# Mutating a minibinder against a rhodanese domain

The starting design is a 91-residue minibinder that lies against its target, a rhodanese domain-containing protein from Betaproteobacteria, mainly along its first helix. A strand and two more helices add contacts.

Target: MSGSLFAAGDVETPASLAGGKVIPVQEAAKLAEKKAATFIDTRSVVNFGKGHVPGAKAVAYKEKSDKTPNFDASQDAFDLSKLPADKGAKIVFYSDGPTGWKSFKAAVTAVKAGHKDVNYMRDGWTEWTAKGLPVEQ

Starting binder: MKKLNPIKYKVGGQERVVYGTDEEKEQFEEFFDLADDLVEQLRNGLKTSGQRKEARKDLRLIKEQKKGFSPKLRKVASKLFRIVLELFLKV

This is the structural model for those sequences.
């Protein structure tokens, strides 16, 4: 009967990020190739182990909040101490794609914490692998 | 004395609670997180045969995880699993 979500909210994340940028997979791929950004994989450790962006750091976002732009971050857990200490460092957050909220929420949290160069690869791991880009295990 | 904790989860926007030990809470939250991730992946669309194969493996993984739950938790997990299975069969 119902196509019920596990949590309430939108199906897809916003196409914009206040205080940061949404970047396409091709732009992120160039950054990864040049080692010009810190890539943060916000997916589960299980999914990280199956494959991830070369050089990405696993910093899982523990999501319990609704999937909405105004989510309640106090319901979630994300270890900000795992991000670069330099608030000016270029960071790229990703998860599975536009229907995966973990990286959007992580990016919002990072902007709120004062990070100045927050980039959200919204099309995520699904698009990365569909385009045949390099992977690491 | 065993300490029982509330295990909160959401289905269709409604918060629900079941009680369990710390270990049961950890196991259920892991199950729920993987199930929720799989729903998000299925809604995004499976673009390659490899992605569908991985989704099938993930579906089997969470099916196996729920077998280890206590009867009360297993009933809840089975309802959630059915939602994911139905979505997988549609894509």
């Amino acid at each position: 009967m119902s196509g019920s979500l596990f949590a309430a909210g939108d199906v897809e994340t916003p196409a914009s990020l206040a205080g940061g940028k949404v970047i396409p997979v091709q732009e992120a791929a160039k950054l990864a190739e040049k080692k010009a950004a810190t890539f943060i994989d916000t997916r589960s450790v299980v999914n990280f182990g199956k494959g991830h962006v070369p050089g990405a750091k696993a910093v899982a976002y523990k999501e319990k909040s609704d999937k909405t732009p105004n989510f309640d971050a106090s319901q979630d857990a994300f270890d900000l101490s795992k991000l670069p200490a330099d608030k000016g460092a270029k960071i790229v957050f990703y998860s599975d794609g536009p229907t995966g909220w973990k990286s959007f929420k992580a990016a919002v949290t990072a902007v709120k914490a004062g990070h100045k160069d927050v980039n959200y690869m919204r099309d995520g791991w699904t698009e990365w692998t569909a385009k045949g880009l390099p992977v690491e295990q | 004395m065993k300490k029982l904790n509330p295990i909160k989860y959401k289905v269709g926007g409604q918060e629900r609670v079941v009680y369990g030990t710390d270990e049961e809470k950890e196991q259920f939250e892991e199950f729920f997180d993987l199930a929720d991730d799989l729903v998000e992946q299925l809604r995004n669309g499976l673009k390659t045969s490899g992605q569908r194969k991985e989704a099938r493996k993930d579906l089997r993984l969470i099916k196996e995880q729920k077998k280890g739950f206590s009867p009360k938790l297993r009933k809840v997990a089975s309802k959630l699993f059915r939602i994911v299975l139905e979505l997988f069969l549609k894509v």

All structures and binding effects here are inferred by computation, not observed. Each candidate mutates the template, the best binder so far.

## Glu29 to Lys

Problem: Glu29, in the binder's first helix, forms a salt bridge with target Lys64. What does reversing its charge do?

Solution: The mutation is predicted to impair binding. No reliable placement emerges, plausibly because two lysines now repel.

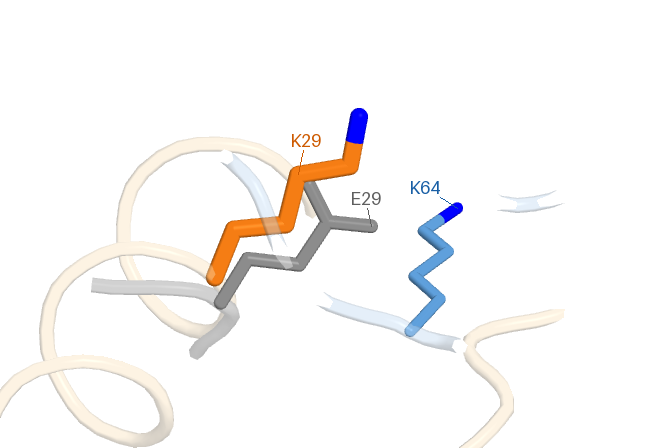
Glu29 to Lys beside target Lys64, with the old side chain gray, the new one orange and target residues blue. These views use one predicted model apiece and draw its polar contacts as dashes; the description keeps to bonds found in a majority of the models.

## Gln51 to Trp

Problem: Gln51, in the second helix, hydrogen-bonds to target Thr129 and the backbone of Thr126. Can tryptophan stand in?

Solution: Predicted binding is greatly reduced, and the docking is uncertain. The bulky ring probably cannot reproduce the amide's bonds.

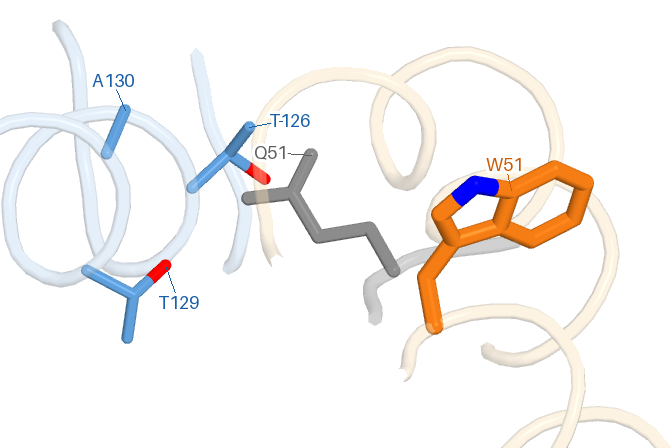
Gln51 to Trp near target Thr126, Thr129 and Ala130.

## Lys10 to Gln, Arg43 to Phe, Glu54 to Lys

Problem: Lys10 pairs with target Asp66, and Glu54 with target Lys50, while Arg43 rests on the target's Val11 and Thr99. How does replacing all three fare?

Solution: The candidate comes out far behind in the prediction, without a dependable complex. Losing two salt bridges may contribute.

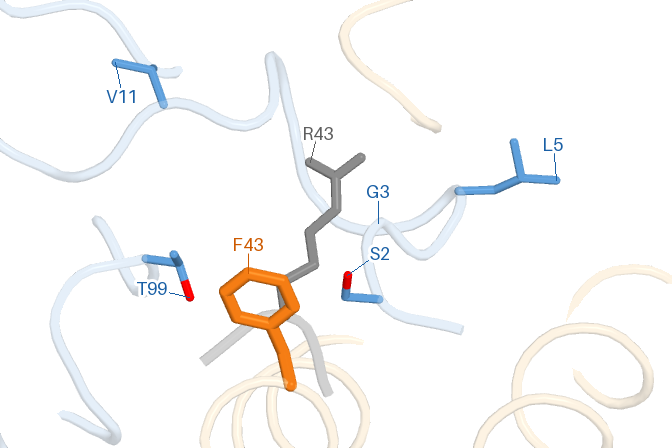
Arg43 to Phe near target Val11 and Thr99.

## Glu29 to Leu, Phe32 to Tyr, Glu40 to Arg

Problem: Glu29 pairs with target Lys64, and Phe32 contacts target Phe6. Glu40 bridges to the target's Lys67, sits near its Glu63 and lies against its Thr99 and Gly100. What follows these swaps?

Solution: The modelled interface deteriorates sharply, leaving contacts unresolved. Arg40 could repel target Lys67, but its effect is not isolated.

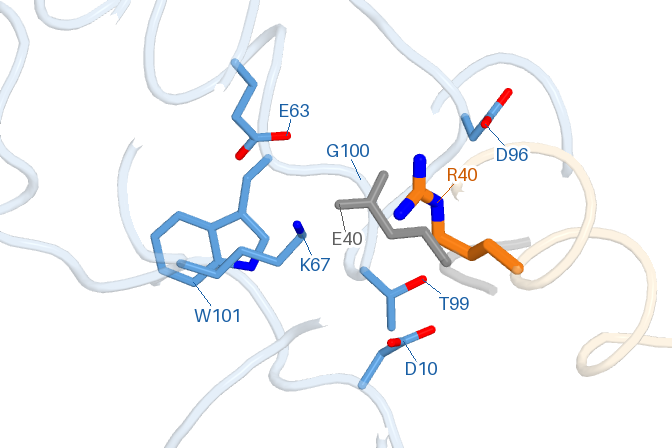
Glu40 to Arg near target Glu63, Lys67 and Thr99.

## Glu40 to Lys, Gln41 to Met, Arg43 to His

Problem: Glu40 and Arg43 flank target Thr99, and Gln41 hydrogen-bonds to target Asp96. Does this stretch accept new chemistry?

Solution: The set is predicted to be very harmful, with no clear binding position. Methionine cannot donate that hydrogen bond, and lysine may repel target Lys67.

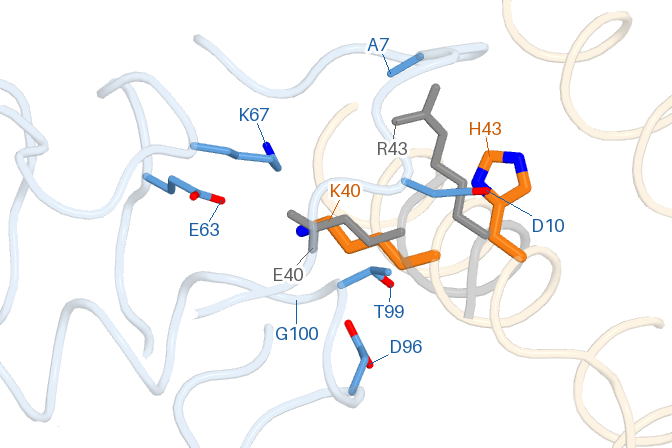
Glu40 to Lys and Arg43 to His near target Lys67, Asp96 and Thr99.

## Val39 to Glu, Gln51 to Tyr, Asp58 to Glu

Problem: Val39 touches target Phe6, Gln51 bonds to the target's Thr126 and Thr129, and Asp58 pairs with target Lys50. Do larger side chains suit them?

Solution: Predicted binding is much reduced, and the arrangement is doubtful. A charge against the oily Phe6 ring is one suspect.

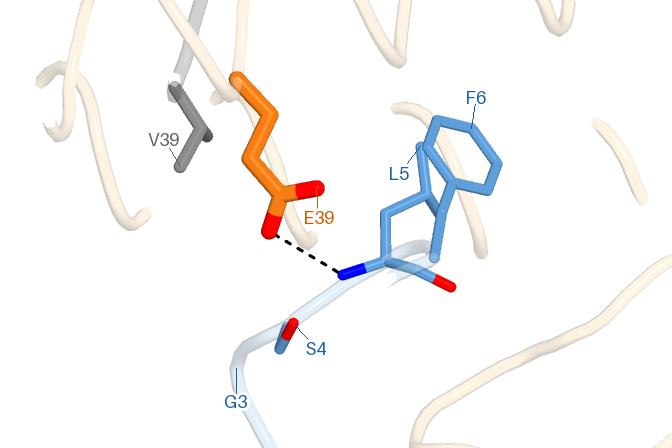
Val39 to Glu near target Leu5 and Phe6.

## Glu40 to Asp, Arg43 to Tyr, Ile83 to Arg

Problem: Glu40 and Arg43 meet target Thr99, while Ile83, in the third helix, leans on target Phe6. What is their combined effect?

Solution: This candidate comes out behind in the prediction and cannot be placed reliably. Arginine may suit the nonpolar contact poorly, though any of the three could be responsible.

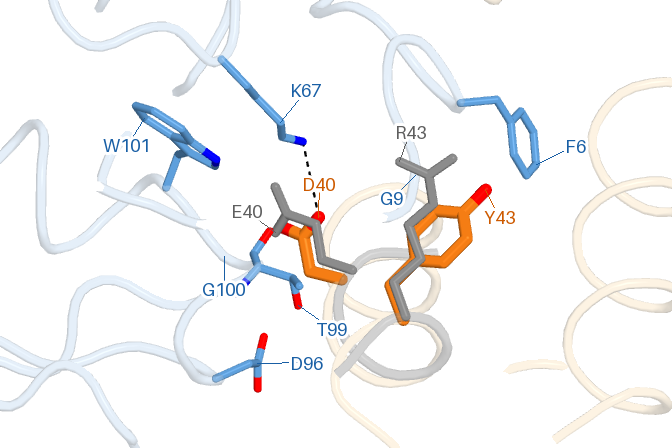
Glu40 to Asp and Arg43 to Tyr near target Phe6, Lys67 and Thr99.

## Phe32 to Leu, Gln51 to Met, Asp58 to Val

Problem: Phe32 contacts target Phe6, Gln51 bonds to two target threonines, and Asp58 pairs with target Lys50. Will nonpolar replacements serve?

Solution: They are predicted to impair binding severely, and the fit is unresolved. Losing polar groups at both 51 and 58 is a possible cause.

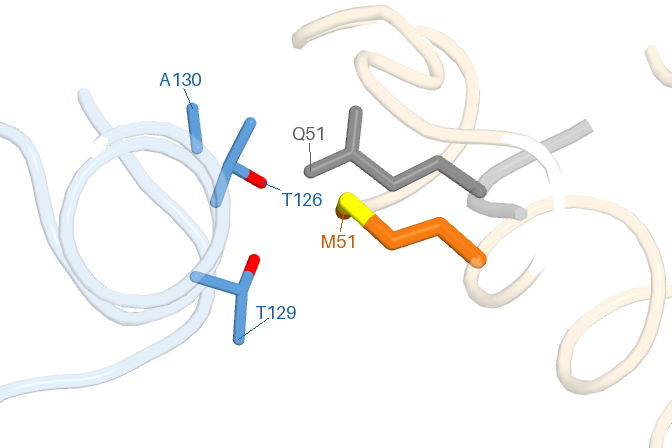
Gln51 to Met near target Thr126 and Thr129.

## Glu40 to Met

Problem: Glu40 lies on the target's Thr99 and Gly100, between attraction to its Lys67 and repulsion from its Glu63. What if the charge goes?

Solution: Predicted binding is essentially unchanged, so the template stays. Methionine lies against those same Thr99, Gly100 and Lys67 residues and keeps a backbone hydrogen bond to Thr99. Lost attraction and relieved repulsion may cancel.

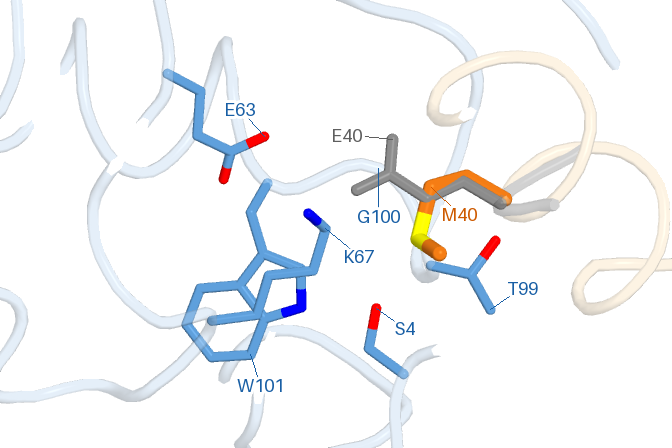
Glu40 to Met near target Glu63, Lys67, Thr99 and Gly100.

## Gly12 to Gln, Gly13 to Ala, Asp37 to Pro

Problem: The binder's loop glycines graze target residues Ser4 to Ala8, and Asp37 pairs with target Lys102. How do less flexible residues fare?

Solution: The modelled interface deteriorates badly, with no trustworthy placement. Proline removes the charge and may distort the helix, while the loop may need glycine.

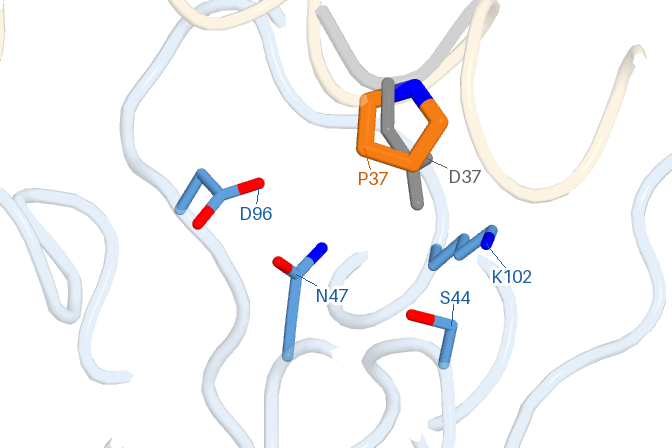
Asp37 to Pro, laid onto the template's pose, near target Ser44, Asp96 and Lys102.

## Arg43 to Glu

Problem: Binder Arg43 rests on the target's Val11 and Thr99. Does the sign of its charge matter?

Solution: The mutation is predicted to be harmless but no gain, and is not kept. Glutamate retains both contacts, suggesting that packing matters more here than charge. Elsewhere, binder Lys10 and Gly13 gain hydrogen bonds to the backbones of target Lys64 and Phe6, respectively.

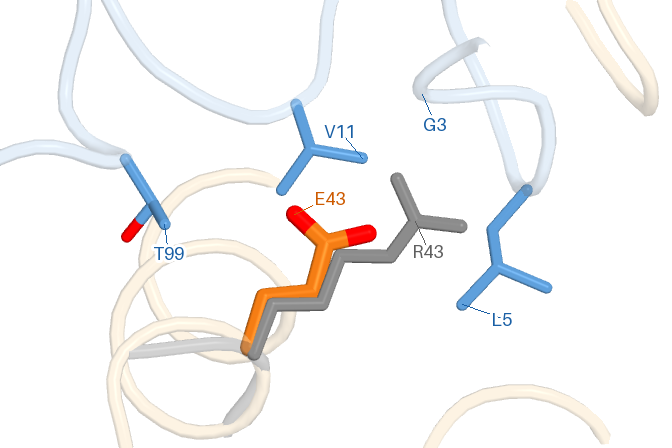
Arg43 to Glu near target Val11 and Thr99.

## Asp37 to Leu, Val39 to Ile, Arg43 to Glu

Problem: Asp37 pairs with target Lys102, Val39 touches target Phe6, and Arg43 meets target Thr99. What happens when Glu43 has company?

Solution: Predicted binding is greatly reduced, and the complex is uncertain. Since Glu43 alone is tolerated, suspicion falls on the lost salt bridge or crowding by isoleucine.

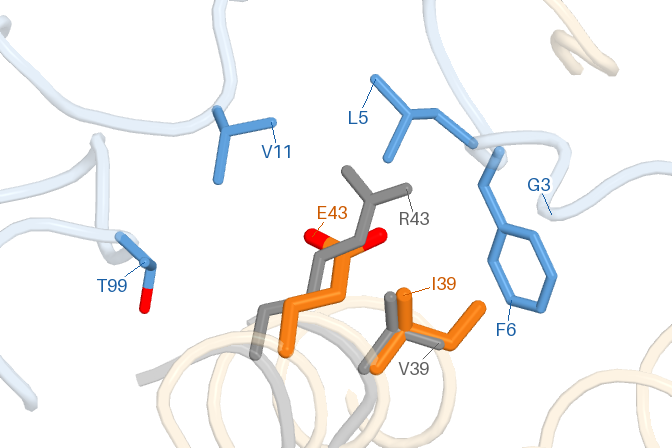
Arg43 to Glu and Val39 to Ile, laid onto the template's pose, near target Phe6, Val11 and Thr99.

## Val84 to Asn

Problem: Val84, in the third helix, helps surround target Phe6. Can a similarly sized amide do the job?

Solution: The mutation is predicted to be very harmful, leaving no convincing docking. A polar group probably fits poorly in this hydrophobic cluster.

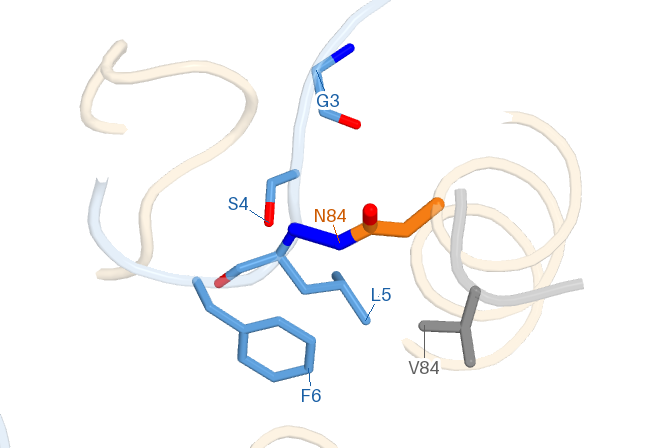
Val84 to Asn near target Leu5 and Phe6.

## Glu40 to Asp

Problem: Glu40 pairs with target Lys67 and lies on the target's Thr99 and Gly100. What does shortening it by one carbon do?

Solution: Predicted binding is improved, and this candidate becomes the template. The contacts stay the same, so they do not explain the gain. The earlier setback involving Asp40 probably arose from its companion mutations.

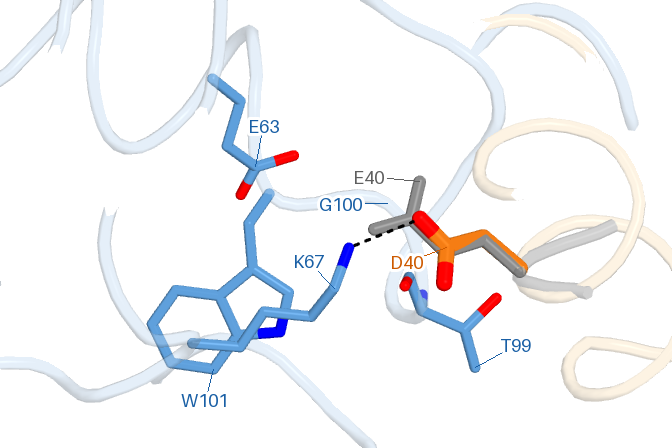
Glu40 to Asp near target Glu63, Lys67, Thr99 and Gly100.

## Tyr9 to Trp, Glu15 to Thr, Asn44 to Gln

Problem: Tyr9 and Glu15, on the binder's strands, have no lasting target contact, while Asn44 touches target Thr99. Where does this trio land?

Solution: It comes out ahead in the prediction, and all three mutations join the template. Gln44 reaches target Thr126 and hydrogen-bonds to it, while Trp9 and Thr15 still make no lasting contact. Elsewhere, binder Lys10 gains a bond to target Gln75, and binder Gly12 loses one to target Leu5. Glutamine's reach may help, but the credit cannot be divided.

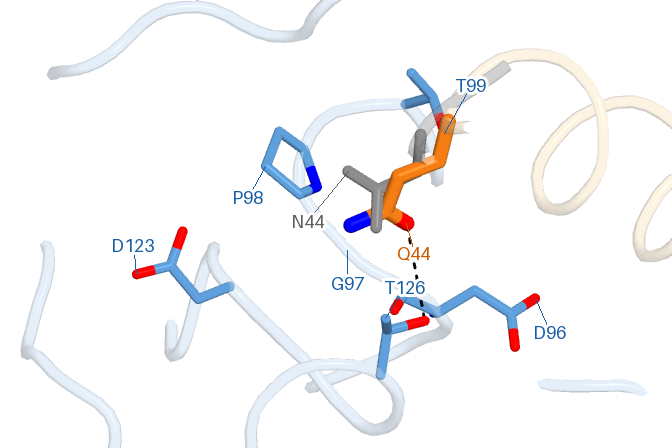
Asn44 to Gln near target Thr99 and Thr126.

## Gly12 to Thr, Asp33 to Trp, Asp58 to Trp

Problem: Gly12 brushes the target's Ser4 and Leu5. Asp33 pairs with its Lys62 and Lys102, and Asp58 with its Lys50. Is added bulk useful?

Solution: The set is predicted to impair binding heavily, with no settled arrangement. Large rings probably suit these lysine-facing positions poorly.

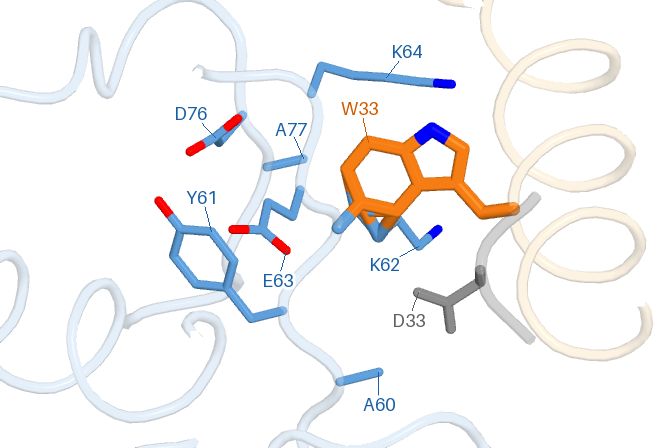
Asp33 to Trp near target Tyr61, Lys62 and Lys64.

## Lys8 to Ser, Glu54 to Asp, Asp58 to Asn

Problem: Lys8 only skims target Lys64, while Glu54 and Asp58 both pair with target Lys50. How do these polar substitutions fare?

Solution: The modelled interface improves, and all three are kept. Ser8 makes a backbone hydrogen bond with target Lys64, Asp54 retains the salt bridge, and Asn58 hydrogen-bonds to the target's Asn47 and Lys50. One acid may be enough for that lysine, though no mutation is tested alone.

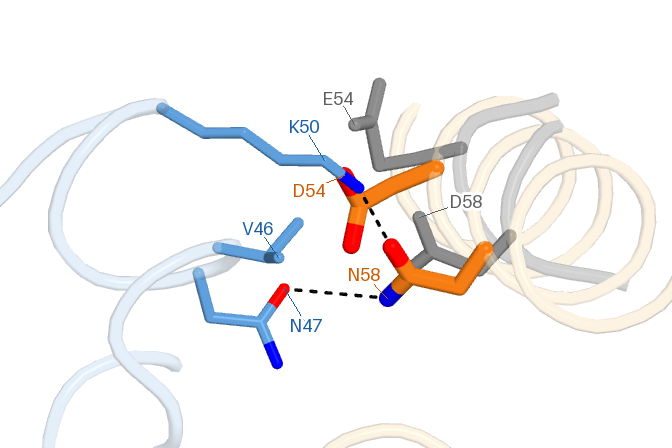
Asp58 to Asn and Glu54 to Asp near target Val46, Asn47 and Lys50.

## The resulting design

The last template is the best overall, carrying Ser8, Trp9, Thr15, Asp40, Gln44, Asp54 and Asn58. Its interface is modelled with confidence, and its predicted binding is far better than the starting design's.

Final binder: MKKLNPISWKVGGQTRVVYGTDEEKEQFEEFFDLADDLVDQLRQGLKTSGQRKDARKNLRLIKEQKKGFSPKLRKVASKLFRIVLELFLKV

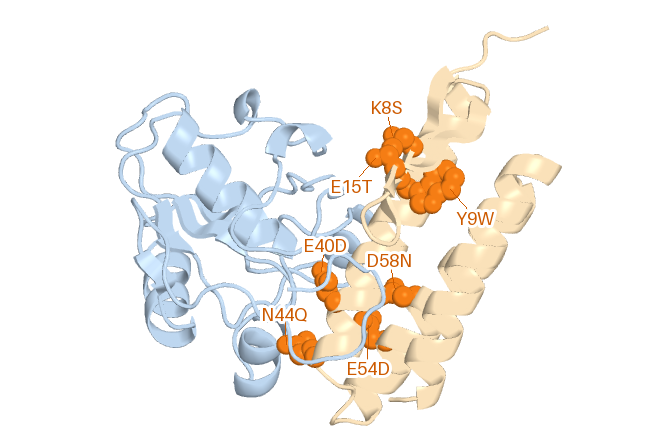
The final complex, with the target pale blue, the binder pale orange and side chains that differ from the start as orange spheres.

## What this target wants

The predictions favor a nonpolar cradle for target Phe6, built from binder Val39, Leu80, Ile83, Val84 and Leu87. Around it, they favor acids facing the target's lysines: Asp33 for Lys62 and Lys102, Asp37 for Lys102, Asp40 for Lys67 and Asp54 for Lys50. Binder Lys10 supplies the opposite charge for target Asp66.

Neutral amides at binder positions 41, 44 and 58 provide hydrogen bonds in the favored model. Position 43 tolerates either charge, and position 40 tolerates methionine, though aspartate is preferred.

The predictions disfavor lysine at binder position 29, tryptophan at 51 and asparagine at 84. With less certainty, because these mutations come in groups, they also argue against charges beside target Phe6, positive side chains at 40, and replacing the binder's loop glycines or its acids at 33 and 37.